Student: The target is a helix-turn-helix domain protein from Desulfofundulus: MNVGARIKQLRKAKKLSQRELADLTSISQPVINRLENNTRIADVDSLKRICSALGITLAEFFADQAPELPPDIRQMIDVARKLTPLQRELIISVMKEMAKDNQTEGE

The starting nanobody is: EVQLVESGGGLVQPGGSLRLSCVGSGRSLSRYATGWYRQAPGQEPEFLARILVNGVIAYADSVKGRFTISRDLAKSTVYLQMDYLKPEDTAVYYCNAALPGSLEDAWGQGTQVTVSS

Modelled complex:
């Protein structure tokens, strides 16, 4: 994982400038810039402050999930977690058929 | 899971003021980082203000000095006081809440603010 790129990705997903993230973390804007560009190694305290400002855990920081999914996609995930594995398999099949129509029409 | 409902939008003349409210139901907002965003038609969503669980606040430069975020945790409500409104402030305003350990932010459905003479 590129830690600096992950910080930048998450900041932009929240629509925050480097200055706004600096204000939320009490980390100076030049240090935020160096962390994002990997010219400074991020320590655990800096990452904790950044995660707190973003409203995520350190575990979520290191996860491979997209940090800023559209709200409707996020709602779909929450609902799907309440389904049985069989129910999810059925829904995925429907979604795959609908997606084929979108691609076919795009040709 | 928290559900957010915005209110207080409407039509206002330039130079006027509005106070938006965002009520969280189902959960207290005390463990959430909360904030406000806006989106005008055809524009990208714009960050306005955020208040962290520990009370630290940040504002976008475009609204500093005119907008004030606050919260009343007892009422599970976040506010956005908007003063000296300009036509450029016309947008749908969204309340946002993030809880560490949740997969996604909560969003309200939005409230329309229109600034026109």
């Amino acid at each position: 994982m590129n830690v600096g790129a992950r910080i930048k990705q998450l900041r932009k997903a929240k629509k925050l400038s480097q200055r706004e993230l600096a204000d939320l973390t009490s980390i100076s804007q030049p240090v935020i810039n160096r962390l994002e560009n990997n010219t400074r190694i991020a320590d655990v305290d800096s990452l904790k402050r950044i995660c707190s400002a973003l409203g995520i855990t350190l575990a979520e920081f290191f996860a491979d999930q997209a940090p800023e999914l559209p709200p409707d996609i996020r709602q779909m995930i929450d609902v799907a977690r309440k389904l049985t594995p069989l129910q999810r398999e059925l829904i995925i099949s429907v979604m795959k058929e609908m997606a084929k129509d979108n691609q076919t029409e795009g040709e | 899971e928290v559900q957010l409902v915005e209110s207080g939008g409407g039509l206002v003349q330039p130079g006027g003021s509005l106070r938006l409210s965002c009520v969280g139901s189902g959960r207290s907002l005390s463990r959430y980082a909360t904030g406000w965003y806006r989106q005008a038609p055809g524009q990208e969503p714009e960050f306005l203000a955020r208040i962290l669980v520990n009370g630290v606040i940040a504002y976008a430069d475009s609204v500093k000095g005119r907008f004030t975020i606050s919260r009343d945790l007892a009422k599970s409500t976040v506010y956005l006081q908007m003063d000296y409104l300009k036509p450029e402030d016309t947008a749908v305003y969204y309340c946002n809440a993030a809880l560490p350990g949740s997969l996604e932010d909560a969003w309200g459905q939005g409230t329309q603010v229109t600034v026109s003479s």

Tutor: All structures and binding effects here are computed rather than measured, so they may be mistaken.

Student: Numbering each chain sequentially, the first candidate changes the binder's valine 56 to lysine, alanine 98 to glycine and glutamate 104 to leucine. Val56 in CDR2 rests on target Leu24; in CDR3, Ala98 meets target Gly55 and Glu104 has no lasting partner. Which should bind more tightly, candidate or start?

Tutor: The candidate is predicted to, so it becomes the template, the design we build on. Lys56 keeps target Leu24 and hydrogen-bonds to target Ser26, Gly98 only grazes target Gly55, and Leu104 stays free. Binder Ala58 and Tyr59 gain contacts, while Lys64 loses its salt bridge to target Asp23. Lysine's greasy stem and polar tip may suit this spot, but no replacement is isolated.

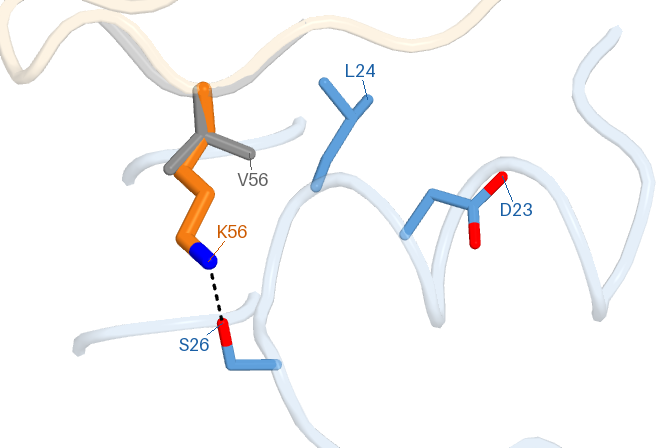
Valine 56 to lysine, with the old side chain gray, the new one orange, and target Asp23, Leu24 and Ser26 blue. In every panel, a dashed line is a polar contact in that particular model; some don't hold up in repeat predictions, and the text doesn't count them.

Student: Tyr59 in CDR2 makes a backbone hydrogen bond to target Arg19. What does tyrosine 59 to asparagine do to complex formation?

Tutor: It is predicted to leave it about the same, and the template stays. Asn59 keeps the bond, presumably because a backbone contact doesn't need the ring.

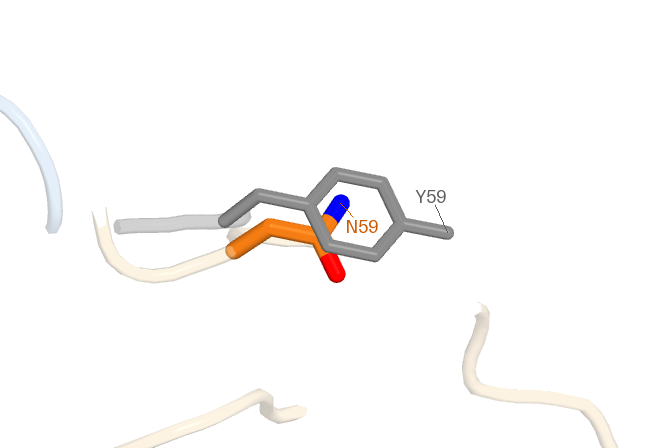
Tyrosine 59 to asparagine, with no target residue near enough to draw.

Student: Would I regret ordering lysine 56 to glycine with glycine 98 to alanine? Lys56 contacts target Leu24 and Ser26, and Gly98 grazes target Gly55.

Tutor: Probably; predicted binding gets worse. Gly56 loses the hydrogen bond and hardly reaches Leu24, Ala98 finds no stable contact, and binder Ser102 loses its bond to target Glu60. Removing the lysine is a plausible cause, though the replacements aren't separated.

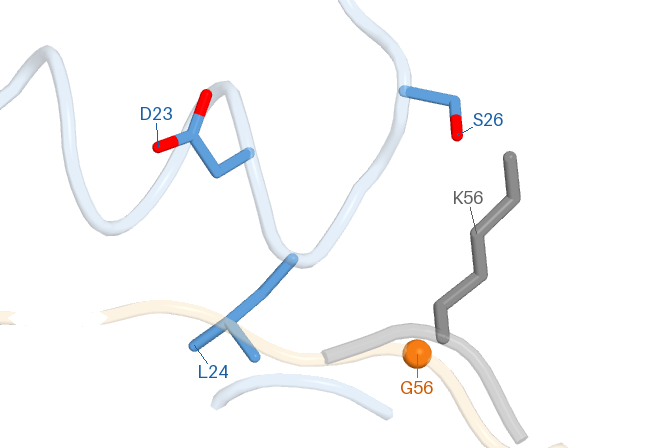
Lysine 56 to glycine, beside target Asp23, Leu24 and Ser26.

Student: Next come arginine 50 to asparagine, leucine 103 to tryptophan and aspartate 105 to isoleucine. Arg50 in CDR2 lies against target Leu24; in CDR3, Leu103 meets target Glu60 and Asp105 salt-bridges target Lys14. True or false: this binds less tightly than the template.

Tutor: True, far less tightly in the prediction, with no reliable placement on the target. Isoleucine cannot form that salt bridge, which may matter, but the other replacements could contribute.

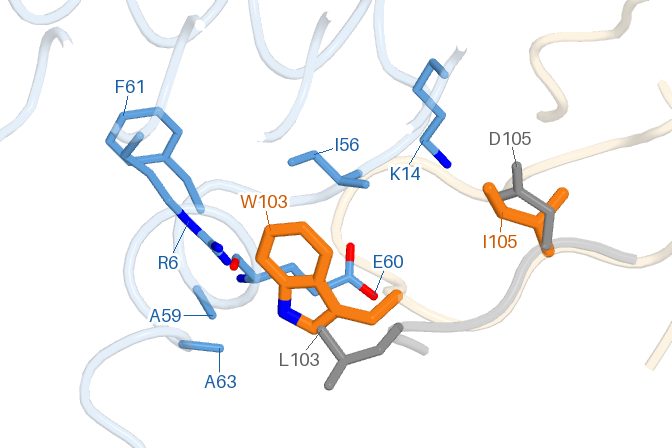
Leucine 103 to tryptophan and aspartate 105 to isoleucine, overlaid on the template's pose near target Lys14, Ile56 and Glu60.

Student: Is tyrosine 59 to glutamine, at the backbone bond to target Arg19, predicted to give a better binder?

Tutor: No, a comparable one, so the template stands. Gln59 keeps the bond, again suggesting that the side chain matters little here.

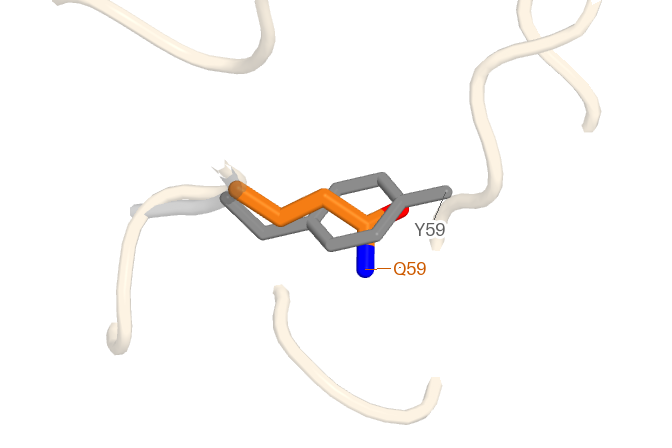
Tyrosine 59 to glutamine, with no target residue close enough to show.

Student: Take alanine 58 to valine, proline 100 to glutamine and aspartate 105 to glutamine. Ala58 in CDR2 sits against target Glu20 and Leu24, Pro100 in CDR3 brushes target Gly55, Thr57 and Glu60, and Asp105 pairs with target Lys14. Does candidate or template bind more tightly?

Tutor: The template, by a wide predicted margin; the candidate has no convincing bound arrangement. Crowding at 58, a looser loop and the lost charge are all possible causes.

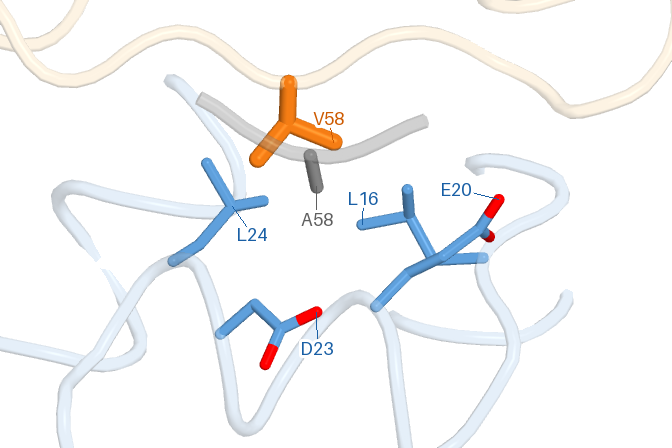
Alanine 58 to valine, among target Leu16, Glu20, Asp23 and Leu24.

Student: In CDR3, Leu99 skims target Gly55 and Glu60, while Gly101 and Ser102 make backbone hydrogen bonds to that glutamate. Predict the effect of leucine 99 to isoleucine, glycine 101 to serine and serine 102 to tryptophan.

Tutor: Complex formation is predicted to be essentially unaffected, and the template stays. The binder shifts: Ile99 keeps its light contacts and both backbone bonds go, but Trp102 settles on target Pro67, and framework Glu44 gains target Pro85 and a salt bridge to target Arg88. The gains may offset the losses.

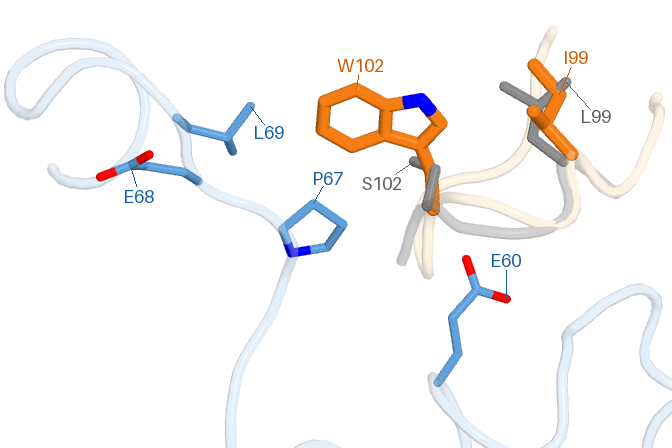
Serine 102 to tryptophan and leucine 99 to isoleucine, with target Glu60, Pro67, Glu68 and Leu69.

Student: Ala33 in CDR1 lightly touches target Ser52 and Gly55. Is alanine 33 to arginine an order I'd regret?

Tutor: Probably; modelled binding gets much worse, and no dependable complex emerges. A long, charged side chain likely lacks room where alanine already reaches the target.

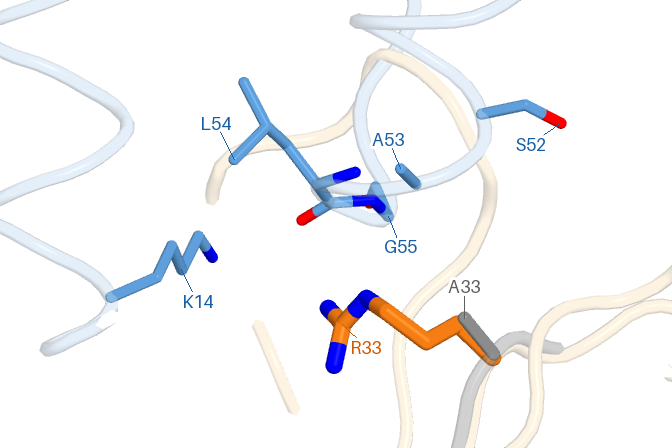
Alanine 33 to arginine, overlaid on the template's pose near target Lys14, Ser52 and Gly55.

Student: Now tyrosine 59 to asparagine comes with serine 102 to asparagine. The old residues make backbone bonds to target Arg19 and Glu60, respectively. True or false: binding weakens.

Tutor: False; it is predicted to tighten, and this becomes the template. Asn102 keeps its bond, while Asn59 loses its own and just brushes target Glu20. Binder Pro100 settles against target Gly55, and binder Lys64 no longer sits near the like-charged target Arg19. Since Asn59 alone changes little, Asn102 or the pairing probably helps, perhaps by adjusting the loop.

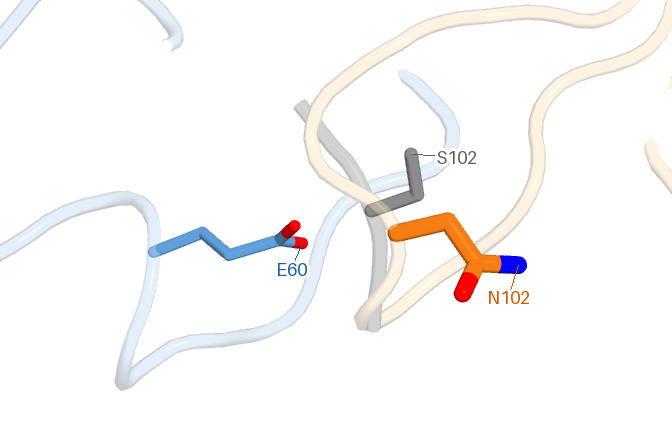
Serine 102 to asparagine, beside target Glu60.

Student: Consider lysine 56 to valine, asparagine 59 to tyrosine and proline 100 to phenylalanine. Those residues currently touch target Ser26, Glu20 and Gly55, respectively. Is this predicted to be the better binder?

Tutor: No, far worse, and its position on the target is uncertain. Val56 and Tyr59 both occur in the starting complex, so suspicion falls on a bulky ring replacing the loop's proline, though losing the lysine's hydrogen bond may add to it.

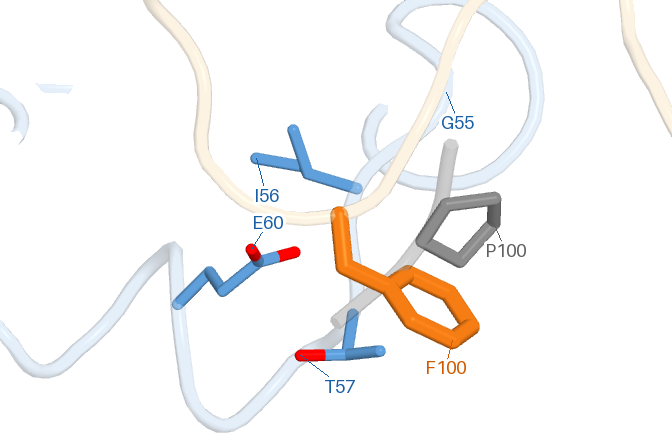
Proline 100 to phenylalanine, overlaid on the template's pose by target Gly55, Ile56, Thr57 and Glu60.

Student: Asp105 salt-bridges target Lys14. Compare aspartate 105 to glutamate with the template: which binds more tightly?

Tutor: The template is predicted to, by far; the candidate cannot be placed with confidence. The charge is unchanged and the side chain only one carbon longer, so this site seems to demand precise geometry.

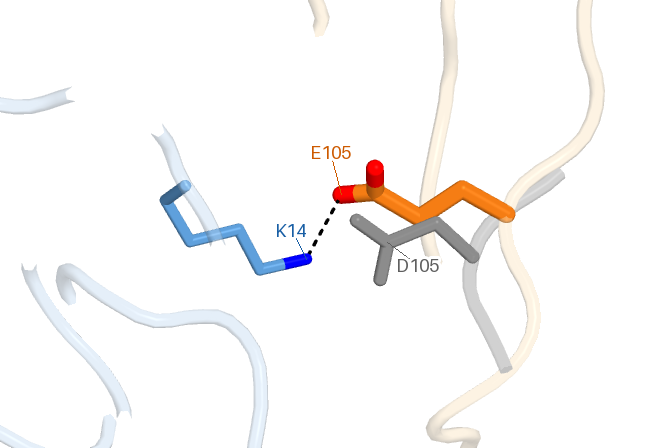
Aspartate 105 to glutamate, beside target Lys14.

Student: What do you expect from leucine 52 to tyrosine, asparagine 102 to serine and leucine 104 to glycine? Leu52 in CDR2 nestles against target Leu24 and Ala53, Asn102 bonds to target Glu60, and Leu104 has no regular partner.

Tutor: Complex formation is predicted to be strongly disfavoured, with no trustworthy bound structure. Tyrosine may be too large and polar for that hydrophobic patch, although both CDR3 replacements could also cost something.

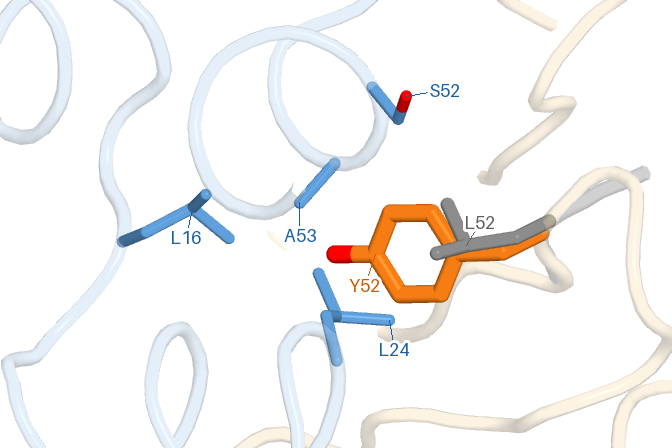
Leucine 52 to tyrosine, overlaid on the template's pose among target Leu16, Leu24, Ser52 and Ala53.

Student: Leu103 now makes a backbone hydrogen bond to target Glu60. Would I regret leucine 103 to glycine?

Tutor: No, it improves predicted binding and becomes the template. Gly103 keeps the bond, and binder Asn59 gains a backbone bond to target Arg19, although binder Arg50 and Lys64 now lie near the like charges of target Lys14 and Arg19. Glycine may let the loop fit Glu60 with less strain; the contacts alone don't settle it.

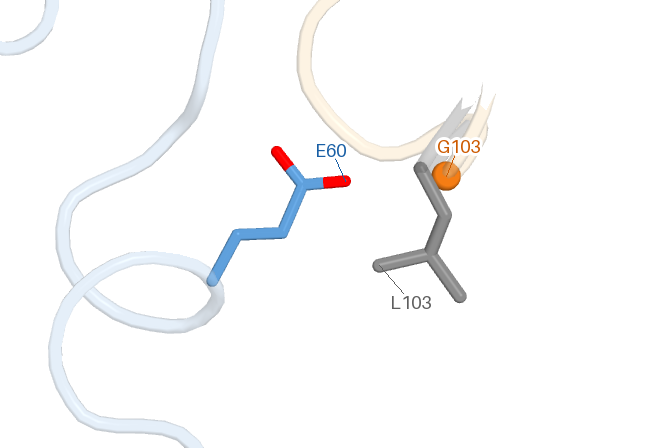
Leucine 103 to glycine, beside target Glu60.

Student: Ala58 rests on target Glu20 and Leu24, and Gly101's backbone bonds to target Glu60. True or false: alanine 58 to serine with glycine 101 to arginine binds less tightly.

Tutor: True, predicted binding falls sharply, leaving no clear docking position. Serine puts a hydroxyl beside a greasy leucine, and arginine may distort the loop; either could be responsible.

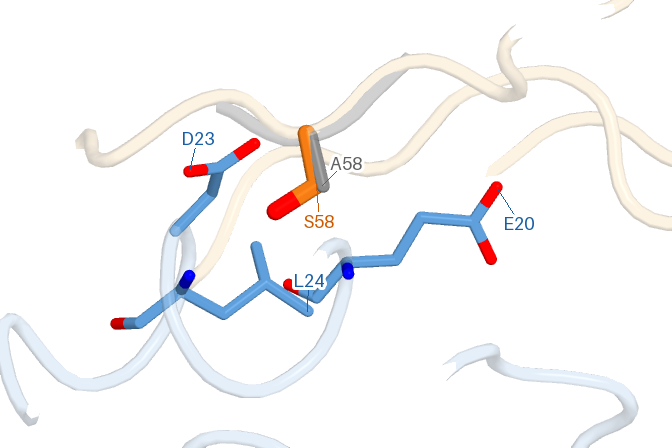
Alanine 58 to serine, with target Glu20, Asp23 and Leu24.

Student: Leu52 contacts target Leu24 and Ala53, and Ile57, also in CDR2, grazes target Asp23 and Leu24. Is leucine 52 to tryptophan with isoleucine 57 to arginine predicted to bind better?

Tutor: No, much worse, without a credible complex. Both candidates with an aromatic residue at 52 fare badly, hinting at limited space, but neither isolates that replacement.

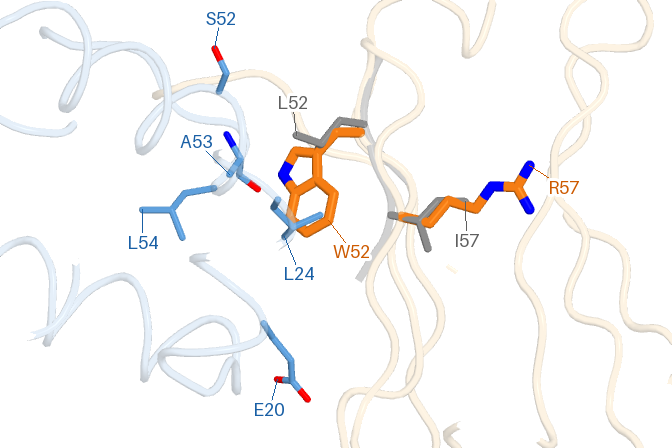
Leucine 52 to tryptophan and isoleucine 57 to arginine, overlaid on the template's pose near target Glu20, Leu24 and Ala53.

Student: Take arginine 50 to tyrosine, alanine 58 to tryptophan and asparagine 59 to threonine. Arg50 touches target Leu24 near Lys14, Ala58 meets target Glu20 and Leu24, and Asn59 bonds to target Arg19. Which binds more tightly, this or the template?

Tutor: The template, by a large computed margin. The candidate docks differently, with Tyr50 on target Ala59, Trp58 on target Phe62 and Gln65, and Thr59 unengaged. The large rings probably don't fit the original site.

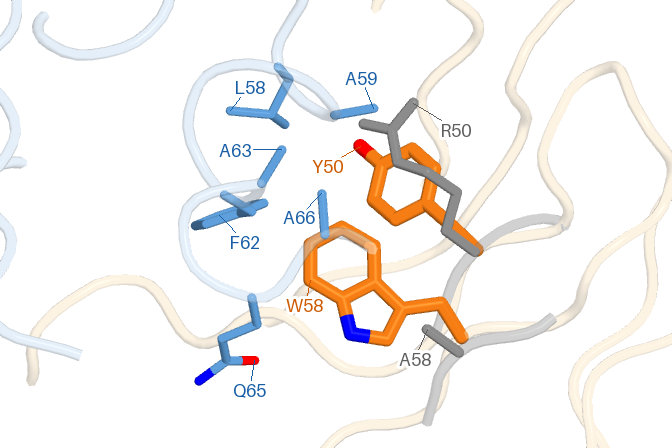
Alanine 58 to tryptophan and arginine 50 to tyrosine, with target Ala59, Phe62 and Gln65.

Student: Gly101 has its backbone bond to target Glu60. How does glycine 101 to leucine affect complex formation?

Tutor: It is predicted to be heavily disfavoured, with no well-defined binding mode. This loop position probably needs glycine's small size or backbone freedom. The Arg101 candidate also fares badly, and the Ser101 candidate holds level with a shifted pose and new contacts.

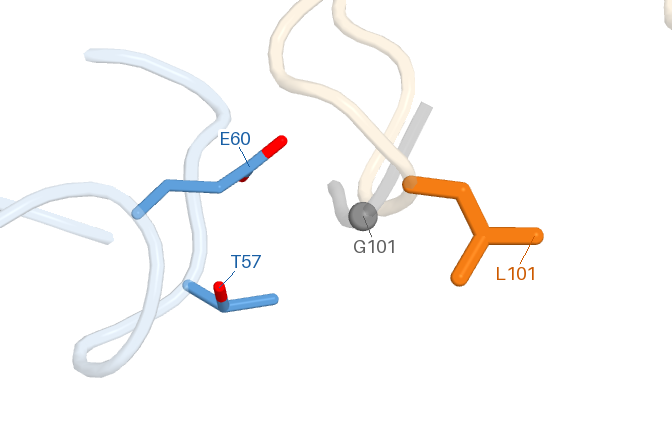
Glycine 101 to leucine, overlaid on the template's pose beside target Thr57 and Glu60.

Student: Which design comes out best overall?

Tutor: The template carrying Lys56, Asn59, Gly98, Asn102, Gly103 and Leu104: EVQLVESGGGLVQPGGSLRLSCVGSGRSLSRYATGWYRQAPGQEPEFLARILVNGKIANADSVKGRFTISRDLAKSTVYLQMDYLKPEDTAVYYCNAGLPGNGLDAWGQGTQVTVSS

It is predicted to bind far better than the start, with moderate confidence in the modelled interface.

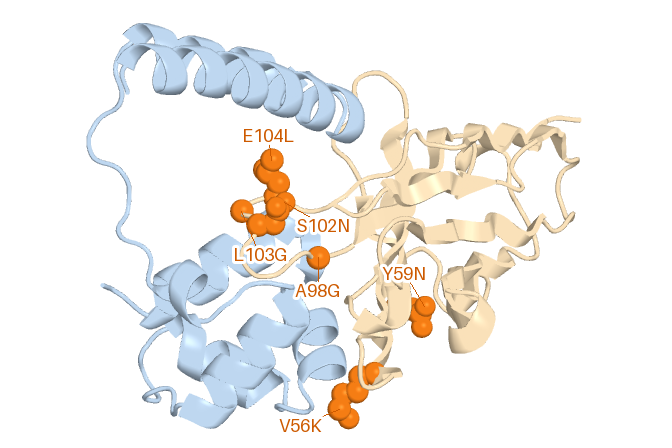
The final complex, with the target pale blue, the binder pale orange and side chains that differ from the start as orange spheres.

Student: So what does this target want from a binder?

Tutor: The predictions favor covering target Leu24 with a leucine at binder position 52, a small alanine at 58 and a lysine at 56 that also reaches target Ser26. Position 59 accepts several side chains. In CDR3, they favor Pro100 against target Gly55 and Ile56, then Gly101, Asn102 and Gly103 offering backbone hydrogen bonds to target Glu60, and a short aspartate at 105 for target Lys14. Framework Tyr37, Glu44, Phe47 and Asp61 add aromatic packing and salt bridges around target Lys14, Lys15 and Arg19, though no candidate varies them.

The clearest things to avoid are arginine at 33, leucine at 101 and even glutamate at 105. Large rings at 50, 52, 58 and 100 also look unfavorable, but that evidence comes only from combined replacements.